The problem at this site is a mixed surface. Two helices of the target present leucine, isoleucine, phenylalanine and tryptophan side chains, which want dry, nonpolar partners, but acidic residues and a few arginines sit among them and want partners of opposite charge. The target is a histidine kinase/HSP90-like ATPase domain-containing protein from Streptosporangiaceae, and the binder is a minibinder of 80 residues. Structures and outcomes alike are computed by a prediction model, not measured, and real binding may differ.

Target sequence: MTATGDRRWPITSDLAGLRERIQLSATRAGLSGERLDNLLIAANEAAINVLEHGGGSGTVSIWQDDSFLTVDVTDSVGSLKPQDAVRGRPERGASRGFGLWLMSQLCDQLNIHQGPDGSRVRLRMRLHPSGS
Starting binder sequence: MKELSDEEVAELFYEVLKILAPTEDEVDEYLESFRDDPRLMRRFIRVFFRNPREGRREIYEYLRENKSEEERIRILRALE

Modelled complex:
């Protein structure tokens, strides 16, 4: 599959540019206000994790289905395990886990998949909140 | 009620990061990452201030220990 435009792109140190691209797609999907800002913060943390702990390279993609807007952030080295997504706030002096905890506070869902191509952090925002 | 200036937001963001993040290296990393985006800094602060399980008491105690009563009231109202 060939990705072009604003659907999938490589992670670089231009985190402001990453946030702008996500904002465009998320706004088109109907996300706004505090929920949009939560997703931008979470995606920023996921990209930092790739740059600092995931081999320094990876990709970001954004897509939606009927229920969710999804941002997928991948590294090429498989640095994360699914259980990393369920940890609480790390203790003082801990070497990792704060960004993942932050993502879990900001997004409706956080999932990690570890596979042959690396690890993938999946951030999901519900598009049609139940009971709204 | 007076909104916090971008400088006040950046200062408070730094202090909130010192409360929440486990190491000084992570504080510096996050501060640098959001340096040009005081709107997201403000959102970060508000996430934890508005949700008791996410550090609201720690932020309140920082303000009580480090700000005058008048300034603390102004800041708390701006975070509401």
């Amino acid at each position: 599959m060939t990705a072009t435009g604003d659907r999938r792109w490589p992670i670089t140190s231009d985190l402001a540019g990453l946030r702008e691209r996500i904002q465009l797609s998320a706004t088109r999907a109907g996300l706004s206000g505090e929920r949009l800002d939560n997703l931008l913060i979470a995606a920023n943390e996921a990209a930092i994790n790739v740059l600092e702990h995931g081999g320094g390279s990876g990709t970001v993609s954004i897509w939606q289905d009927d229920s969710f807007l999804t941002v997928d952030v991948t590294d090429s080295v498989g640095s994360l395990k699914p259980q990393d997504a369920v940890r609480g706030r790390p203790e003082r002096g801990a070497s990792r886990g704060f960004g993942l905890w932050l993502m879990s506070q900001l997004c409706d869902q956080l999932n990690i998949h570890q596979g042959p191509d690396g690890s993938r952090v999946r951030l999901r925002m519900r598009l049609h909140p139940s009971g709204s | 009620m007076k909104e916090l200036s971008d400088e006040e937001v950046a200062e408070l963001f730094y202090e909130v990061l010192k409360i929440l993040a486990p190491t000084e290296d992570e504080v510096d990393e996050y501060l640098e990452s959001f340096r040009d985006d005081p709107r997201l800094m403000r959102r970060f602060i508000r996430v934890f201030f508005r949700n008791p399980r996410e550090g609201r008491r720690e932020i309140y105690e920082y303000l009580r220990e480090n700000k005058s009563e008048e300034e603390r009231i102004r800041i708390l109202r701006a975070l509401e």

In the starting model, the binder's Leu20, Ala21, Pro22, Tyr30 and Phe44 gather around the target's Phe98. Binder helix 3 supplies Leu40 against target Asp37 and Ile41, Val47 against Leu106, and Phe48 against Trp101 and Leu102. Charge pairs surround this core: binder Arg39 with target Asp37, binder Arg43 and Arg50 with target Glu34, and binder Asp37 with target Arg19. Binder Glu29 is less comfortable, lying near target Glu52, which is also acidic.

Trial 1 starts from this design. The predicted affinity conferred by Lys18→Tyr + Ala21→Gln + Leu40→Trp trails that of the best design so far by a wide margin, so the starting design stays. Before the change, Lys18 makes a backbone hydrogen bond to target Arg92, Ala21 touches Phe98, and Leu40 packs on Arg19, Asp37 and Ile41. The model cannot place the triple variant reliably. Tryptophan's bulk at position 40 may be part of the trouble, but the three mutations are not separated.

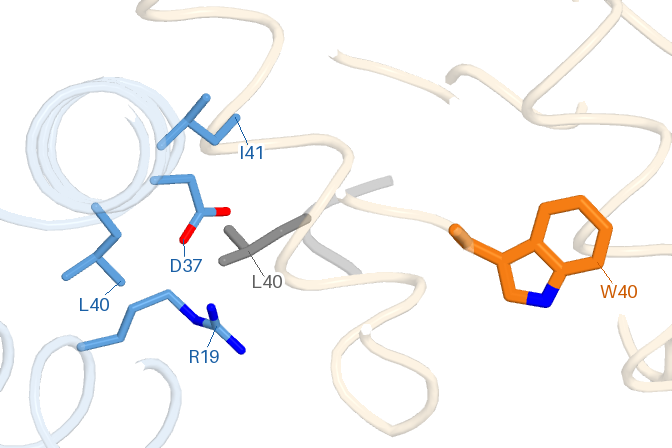
Leu40→Trp laid onto the earlier pose, with the old side chain gray, the new one orange and target residues Arg19, Asp37, Leu40 and Ile41 blue. These views use one predicted model apiece and draw its polar contacts as dashes; the text follows the consensus of the predictions, so the two can differ.

Trial 2: Glu26→Tyr + Phe34→Leu + Glu54→Leu and predicted binding to the target. Direction: none, or nearly so; the mutations are not carried forward. Tyr26 gains a hydrogen bond to target Glu45 and packs there and on Phe98, while Leu54 reaches Trp101 and Gln105. In exchange, Leu34 keeps only Arg19 of the Arg19, Ile41 and Asn44 contacts that Phe34 had, and Pro22, Tyr30 and Phe48 each lose a contact. The gains and losses may simply offset each other.

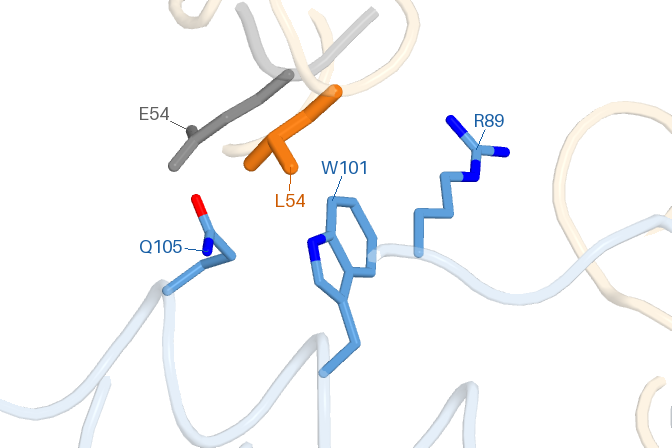
Glu54→Leu, shown with target residues Arg89, Trp101 and Gln105.

Trial 3: binder with Arg39→Ala — a much weaker predicted hit than the best design so far, which remains the start. Arg39 forms a salt bridge with target Asp37. Alanine has no charge to offer that acid, a likely reason for the drop, and the model finds no dependable placement for the variant.

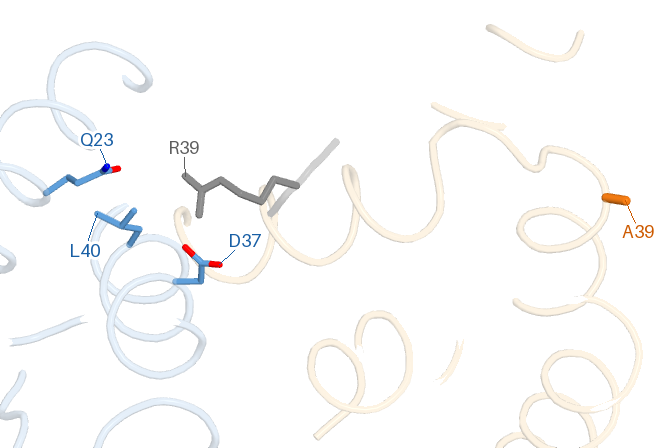
Arg39→Ala laid onto the earlier pose, near target residues Gln23, Asp37 and Leu40.

Trial 4: Leu40→Asp + Arg43→Trp + Arg50→Lys within the binding region strongly disfavors predicted binding to the target, and the start is kept. Leu40 packs on Arg19, Asp37 and Ile41; Arg43 pairs with Glu34 and hydrogen-bonds to Asn38; Arg50 also pairs with Glu34. No trustworthy pose emerges for the variant. Asp40 would put a negative charge near target Asp37, and Trp43 gives up a positive one near Glu34, so either could contribute. Lys50 at least keeps its charge.

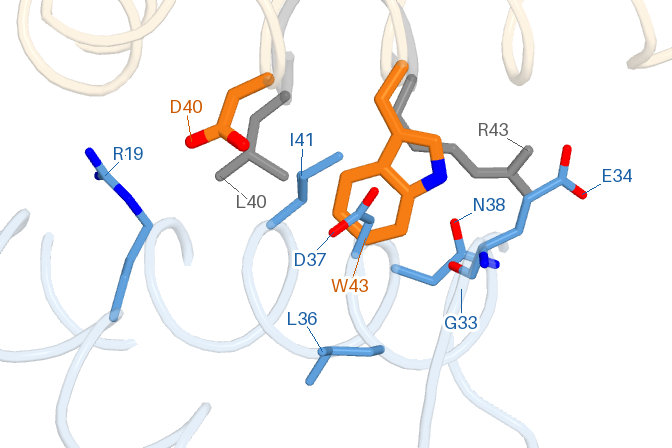
Arg43→Trp and Leu40→Asp laid onto the earlier pose, with target residues Arg19, Gly33, Glu34, Leu36, Asp37, Asn38 and Ile41.

Trial 5: one would expect the Phe34→Ile + Leu40→Arg + Glu54→Met variant, compared with the best design so far, to bind the target far more weakly; the start stands. Phe34 packs on Arg19, Ile41 and Asn44, Leu40 sits beside it on the same helix of the target, and Glu54 has no steady contact. The variant's position is left unresolved. A charged arginine in place of a nonpolar leucine is a plausible cause, though the trio hides each mutation's share.

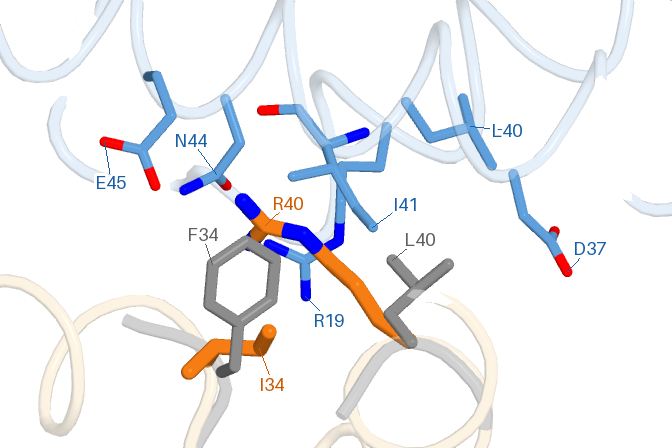
Leu40→Arg and Phe34→Ile laid onto the earlier pose, around target residues Arg19, Asp37, Leu40, Ile41, Asn44 and Glu45.

Trial 6: the predicted affinity conferred by Val47→Thr trails that of the best design so far by a wide margin, and valine is retained. Val47 rests against target Leu106. Threonine is similar in size but more polar, which probably suits a leucine neighbor less well. The model does not settle on a pose.

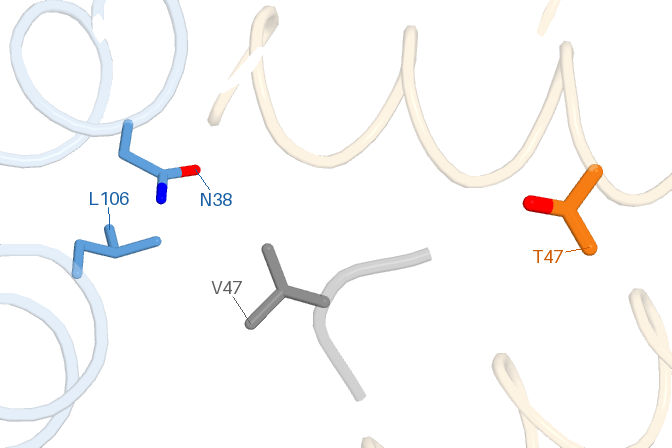
Val47→Thr laid onto the earlier pose, with target residues Asn38 and Leu106.

Trial 7: Arg39→Ser and predicted binding to the target. Direction: sharply downward, so Arg39 stays. Serine is polar but uncharged, and it cannot replace the salt bridge to target Asp37. As with alanine here, the likely loss is the positive charge, and the variant's pose is again uncertain.

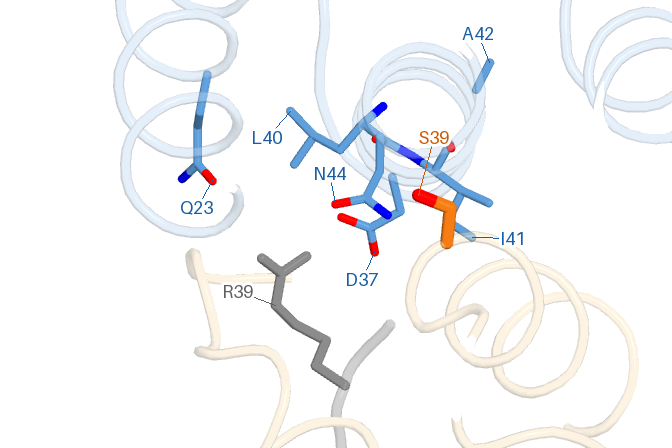
Arg39→Ser laid onto the earlier pose, near target residues Gln23, Asp37, Leu40, Ile41, Ala42 and Asn44.

Trial 8: binder with Glu29→Phe + Phe34→Leu + Arg43→Gln — a far stronger predicted hit than the best design so far. All three mutations are carried forward. Phe29 packs on target Ile48 and Glu52, where Glu29 had set like charges close together. Leu34 keeps only the Arg19 contact. Gln43 loses the salt bridge but hydrogen-bonds to both Glu34 and Asn38 and still packs on Glu34, Asp37 and Ile41. Removing the acidic clash at position 29 may help, but the trio does not isolate it.

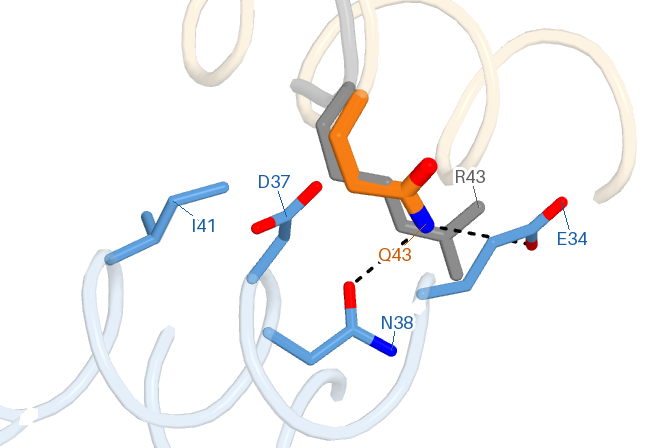
Arg43→Gln, with target residues Glu34, Asp37, Asn38 and Ile41.

Trial 9: Lys18→Ile + Leu40→Lys + Arg50→Ser within the binding region strongly disfavors predicted binding to the target; the trial 8 design stays. Leu40 now packs on the target's Asp37, Leu40 and Ile41, and Arg50 pairs with Glu34. Lys40 would bring a charge into a largely nonpolar contact, and Ser50 drops the charge facing Glu34. Either may matter, but the variant has no reliable pose to tell them apart.

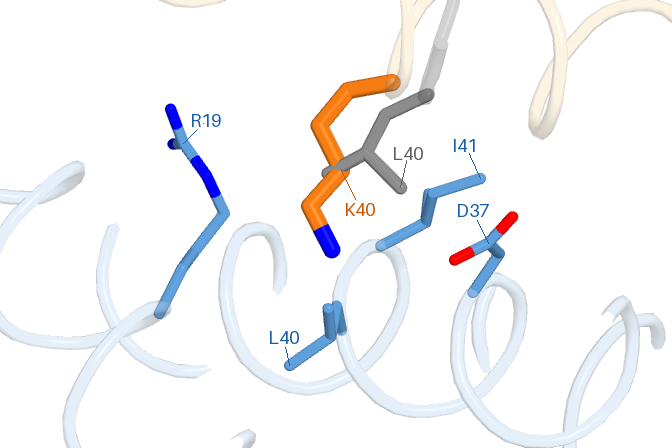
Leu40→Lys laid onto the earlier pose, with target residues Arg19, Asp37, Leu40 and Ile41.

Trial 10: one would expect the Arg50→Ala variant, compared with the best design so far, to bind the target more weakly, so Arg50 stays. Its salt bridge to target Glu34 disappears, and Ala50 makes no steady contact. The missing charge pair is the simplest explanation, although Leu20, Ala21 and Pro22 also each lose a contact at a distance.

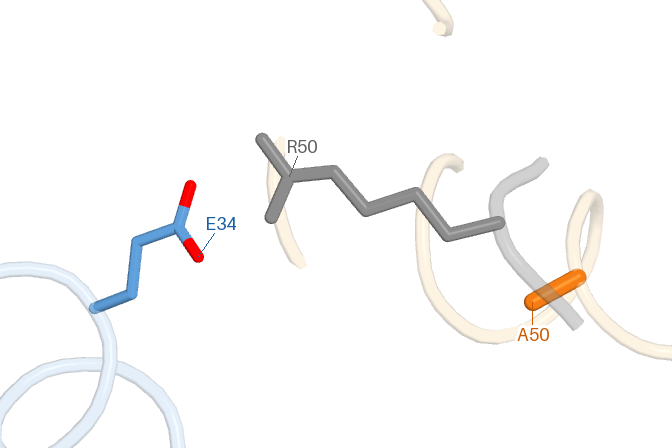
Arg50→Ala, with target residue Glu34.

Trial 11: the predicted affinity conferred by Ser33→Tyr trails that of the best design so far by a wide margin, and serine is kept. Ser33 hydrogen-bonds to target Asn44, and its backbone does so to Arg19. Tyrosine also carries a hydroxyl, so its much larger size is the likelier problem. The model gives it no dependable position.

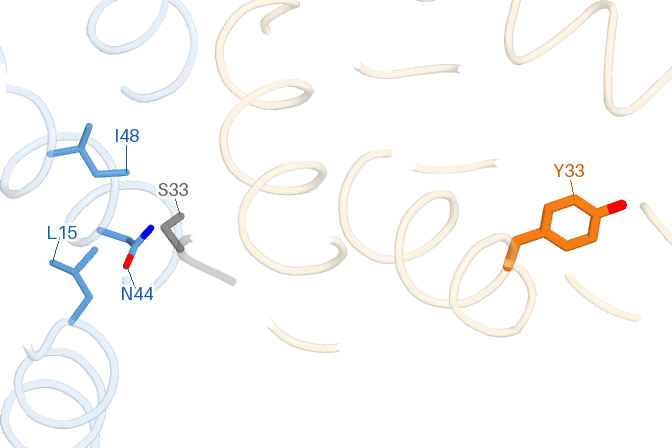
Ser33→Tyr laid onto the earlier pose, near target residues Leu15, Asn44 and Ile48.

Trial 12: Leu40→Asn and predicted binding to the target. Direction: sharply downward; Leu40 stays. This mutation stands alone, so the effect belongs to position 40. Leucine packs on the target's Asp37, Leu40 and Ile41, and asparagine is polar, probably a poor match for the two nonpolar neighbors. Its pose is not resolved with confidence.

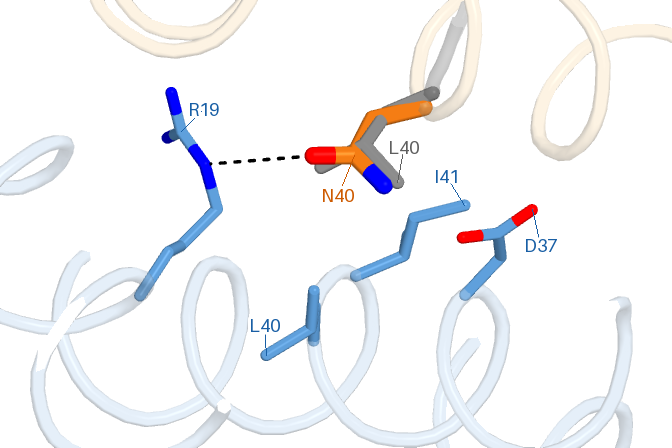
Leu40→Asn, with target residues Arg19, Asp37, Leu40 and Ile41.

Trial 13: binder with Arg39→Ala — a weaker predicted hit than the best design so far, which is unchanged. This repeats trial 3 in the newer background, where Arg39 also hydrogen-bonds to target Gln23. Ala39 makes no steady contact. Binder Asp36 gains a salt bridge with Arg19, but that apparently does not make up for the lost charge opposite Asp37.

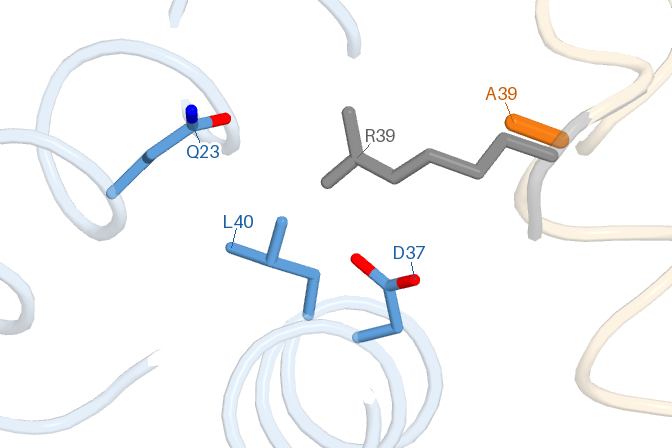
Arg39→Ala in the newer background, with target residues Gln23, Asp37 and Leu40.

Trial 14: Pro22→Leu within the binding region strongly disfavors predicted binding to the target, so proline remains. Pro22 packs on Pro90, Arg92, Ala94 and Phe98 and shares a backbone-to-backbone hydrogen bond with Gly93. Leucine is nonpolar too, so polarity does not explain the fall; losing proline's rigid ring in this loop may. The variant's placement is uncertain.

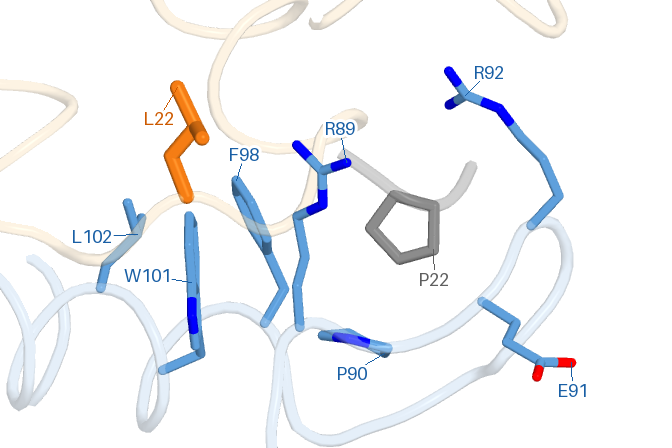
Pro22→Leu laid onto the earlier pose, with target residues Arg89, Pro90, Glu91, Arg92, Phe98, Trp101 and Leu102.

Trial 15: one would expect the Arg39→Tyr variant, compared with the best design so far, to bind the target far more weakly; arginine stays. Tyrosine is large and can hydrogen-bond, yet it lacks the positive charge that pairs with target Asp37. That shortfall is shared with alanine and serine. No confident arrangement is found.

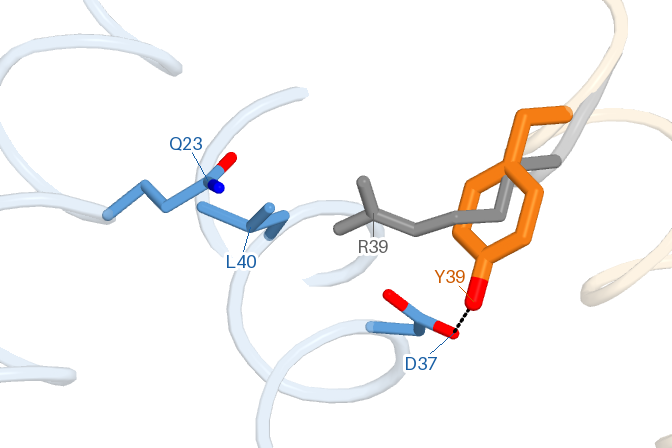
Arg39→Tyr, near target residues Gln23, Asp37 and Leu40.

Trial 16: the predicted affinity conferred by Tyr30→Arg exceeds that of the best design so far, and Arg30 is carried forward. Tyr30 hydrogen-bonds to target Glu45 and packs on Glu45, Ile48, Phe98 and Leu102. Arg30 gives up Leu102 but keeps the other packing and forms salt bridges with both Glu45 and Glu52. A positive charge between two acids is a likely advantage, even though Pro22 and Thr23 lose contacts with the Gly93–Ala94 loop.

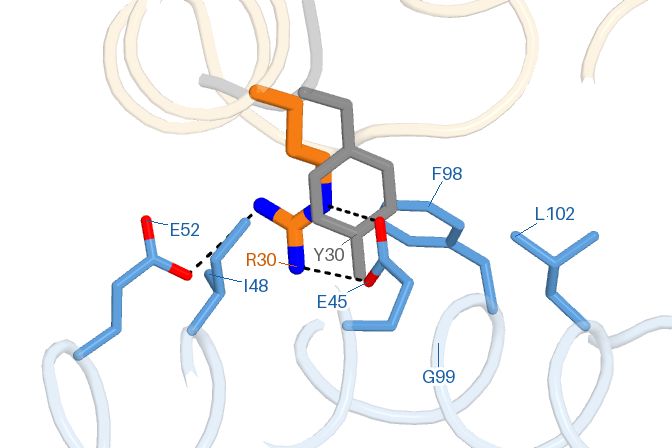
Tyr30→Arg, with target residues Glu45, Ile48, Glu52, Phe98, Gly99 and Leu102.

Trial 17: Leu17→Tyr and predicted binding to the target. Direction: upward, so Tyr17 is carried forward. Leu17 has no steady contact, whereas Tyr17 packs on target Phe98, probably a favorable pairing of aromatic rings. Arg30 lets go of Phe98 but holds its acids, and the backbone of Leu20 gains a hydrogen bond to Arg89.

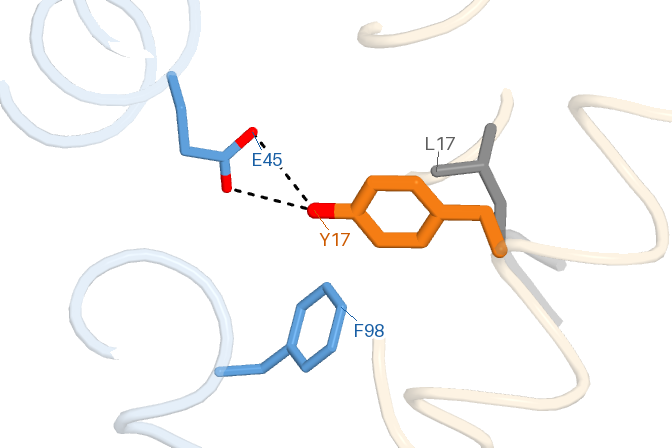
Leu17→Tyr, with target residues Glu45 and Phe98.

Trial 18: binder with Ala21→Gly + Pro52→Ala + Ile73→Glu — a weaker predicted hit than the best design so far, which keeps its residues. Gly21 loses Ala21's packing on target Phe98 and only grazes Gly93 and Ala94. Ala52 gains Trp101, and position 73 has no steady contact before or after. The smaller side chain at 21 may cost some nonpolar contact, but the mutations are not separated.

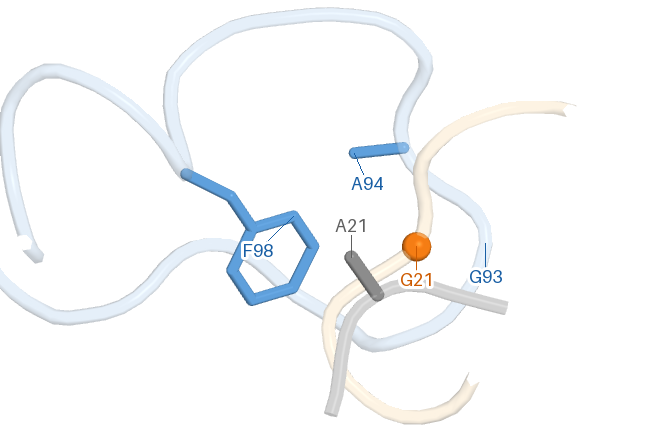
Ala21→Gly, with target residues Gly93, Ala94 and Phe98.

Trial 19: Leu20→Ala + Asp28→Asn + Val47→Thr within the binding region strongly disfavors predicted binding to the target, and none is kept. Ala20 still touches Phe98 but loses the backbone hydrogen bond to Arg89. Thr47 still packs on Leu106, and position 28 has no steady contact in either version. These changes look too small to explain so large a drop, though Val47→Thr also does badly alone.

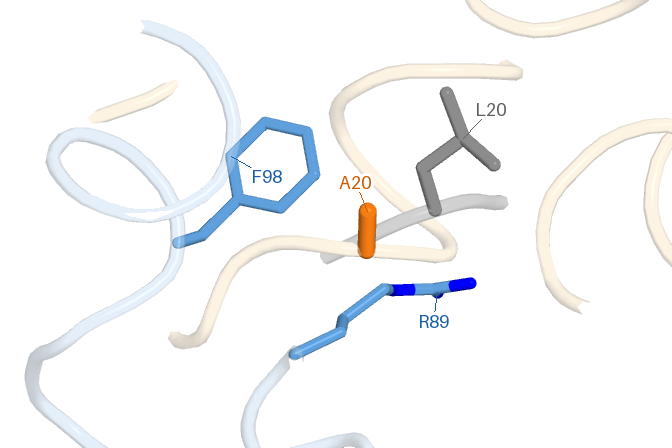
Leu20→Ala, with target residues Arg89 and Phe98.

The best design overall is therefore the one from trial 17. It carries Leu17→Tyr, Glu29→Phe, Tyr30→Arg, Phe34→Leu and Arg43→Gln, and its predicted binding is far stronger than that of the start.

Best binder sequence: MKELSDEEVAELFYEVYKILAPTEDEVDFRLESLRDDPRLMRQFIRVFFRNPREGRREIYEYLRENKSEEERIRILRALE

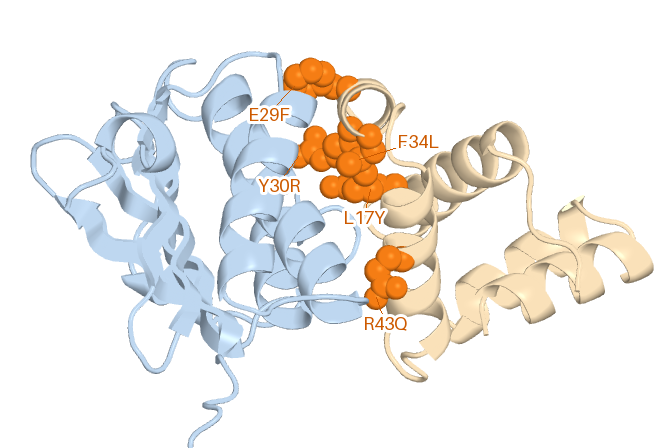
The whole complex, target pale blue and binder pale orange, with the side chains that differ from the start as orange spheres.

What this target wants, as far as the predictions favor anything, is a nonpolar core with well-placed charges around it. Position 39 should be arginine, facing target Asp37: alanine, serine and tyrosine all fail there. Position 50 favors arginine opposite Glu34; alanine alone weakens the design. Position 30 favors arginine, which can pair with Glu45 and Glu52.

Position 40 wants leucine. Asparagine fails alone, and tryptophan, aspartate, arginine and lysine all sit in losing combinations. Position 47 prefers valine to threonine against Leu106, position 22 prefers proline to leucine, and position 33 needs a small serine rather than tyrosine. Near Phe98, an aromatic residue at position 17 helps.

Phe29, Leu34 and Gln43 succeed as a set, so their separate merits remain open, as do those of the residues at positions 18, 20 and 21. The things to avoid are polar or charged replacements in the leucine and valine contacts, bulk at position 33, and loss of the arginines that face the target's acids.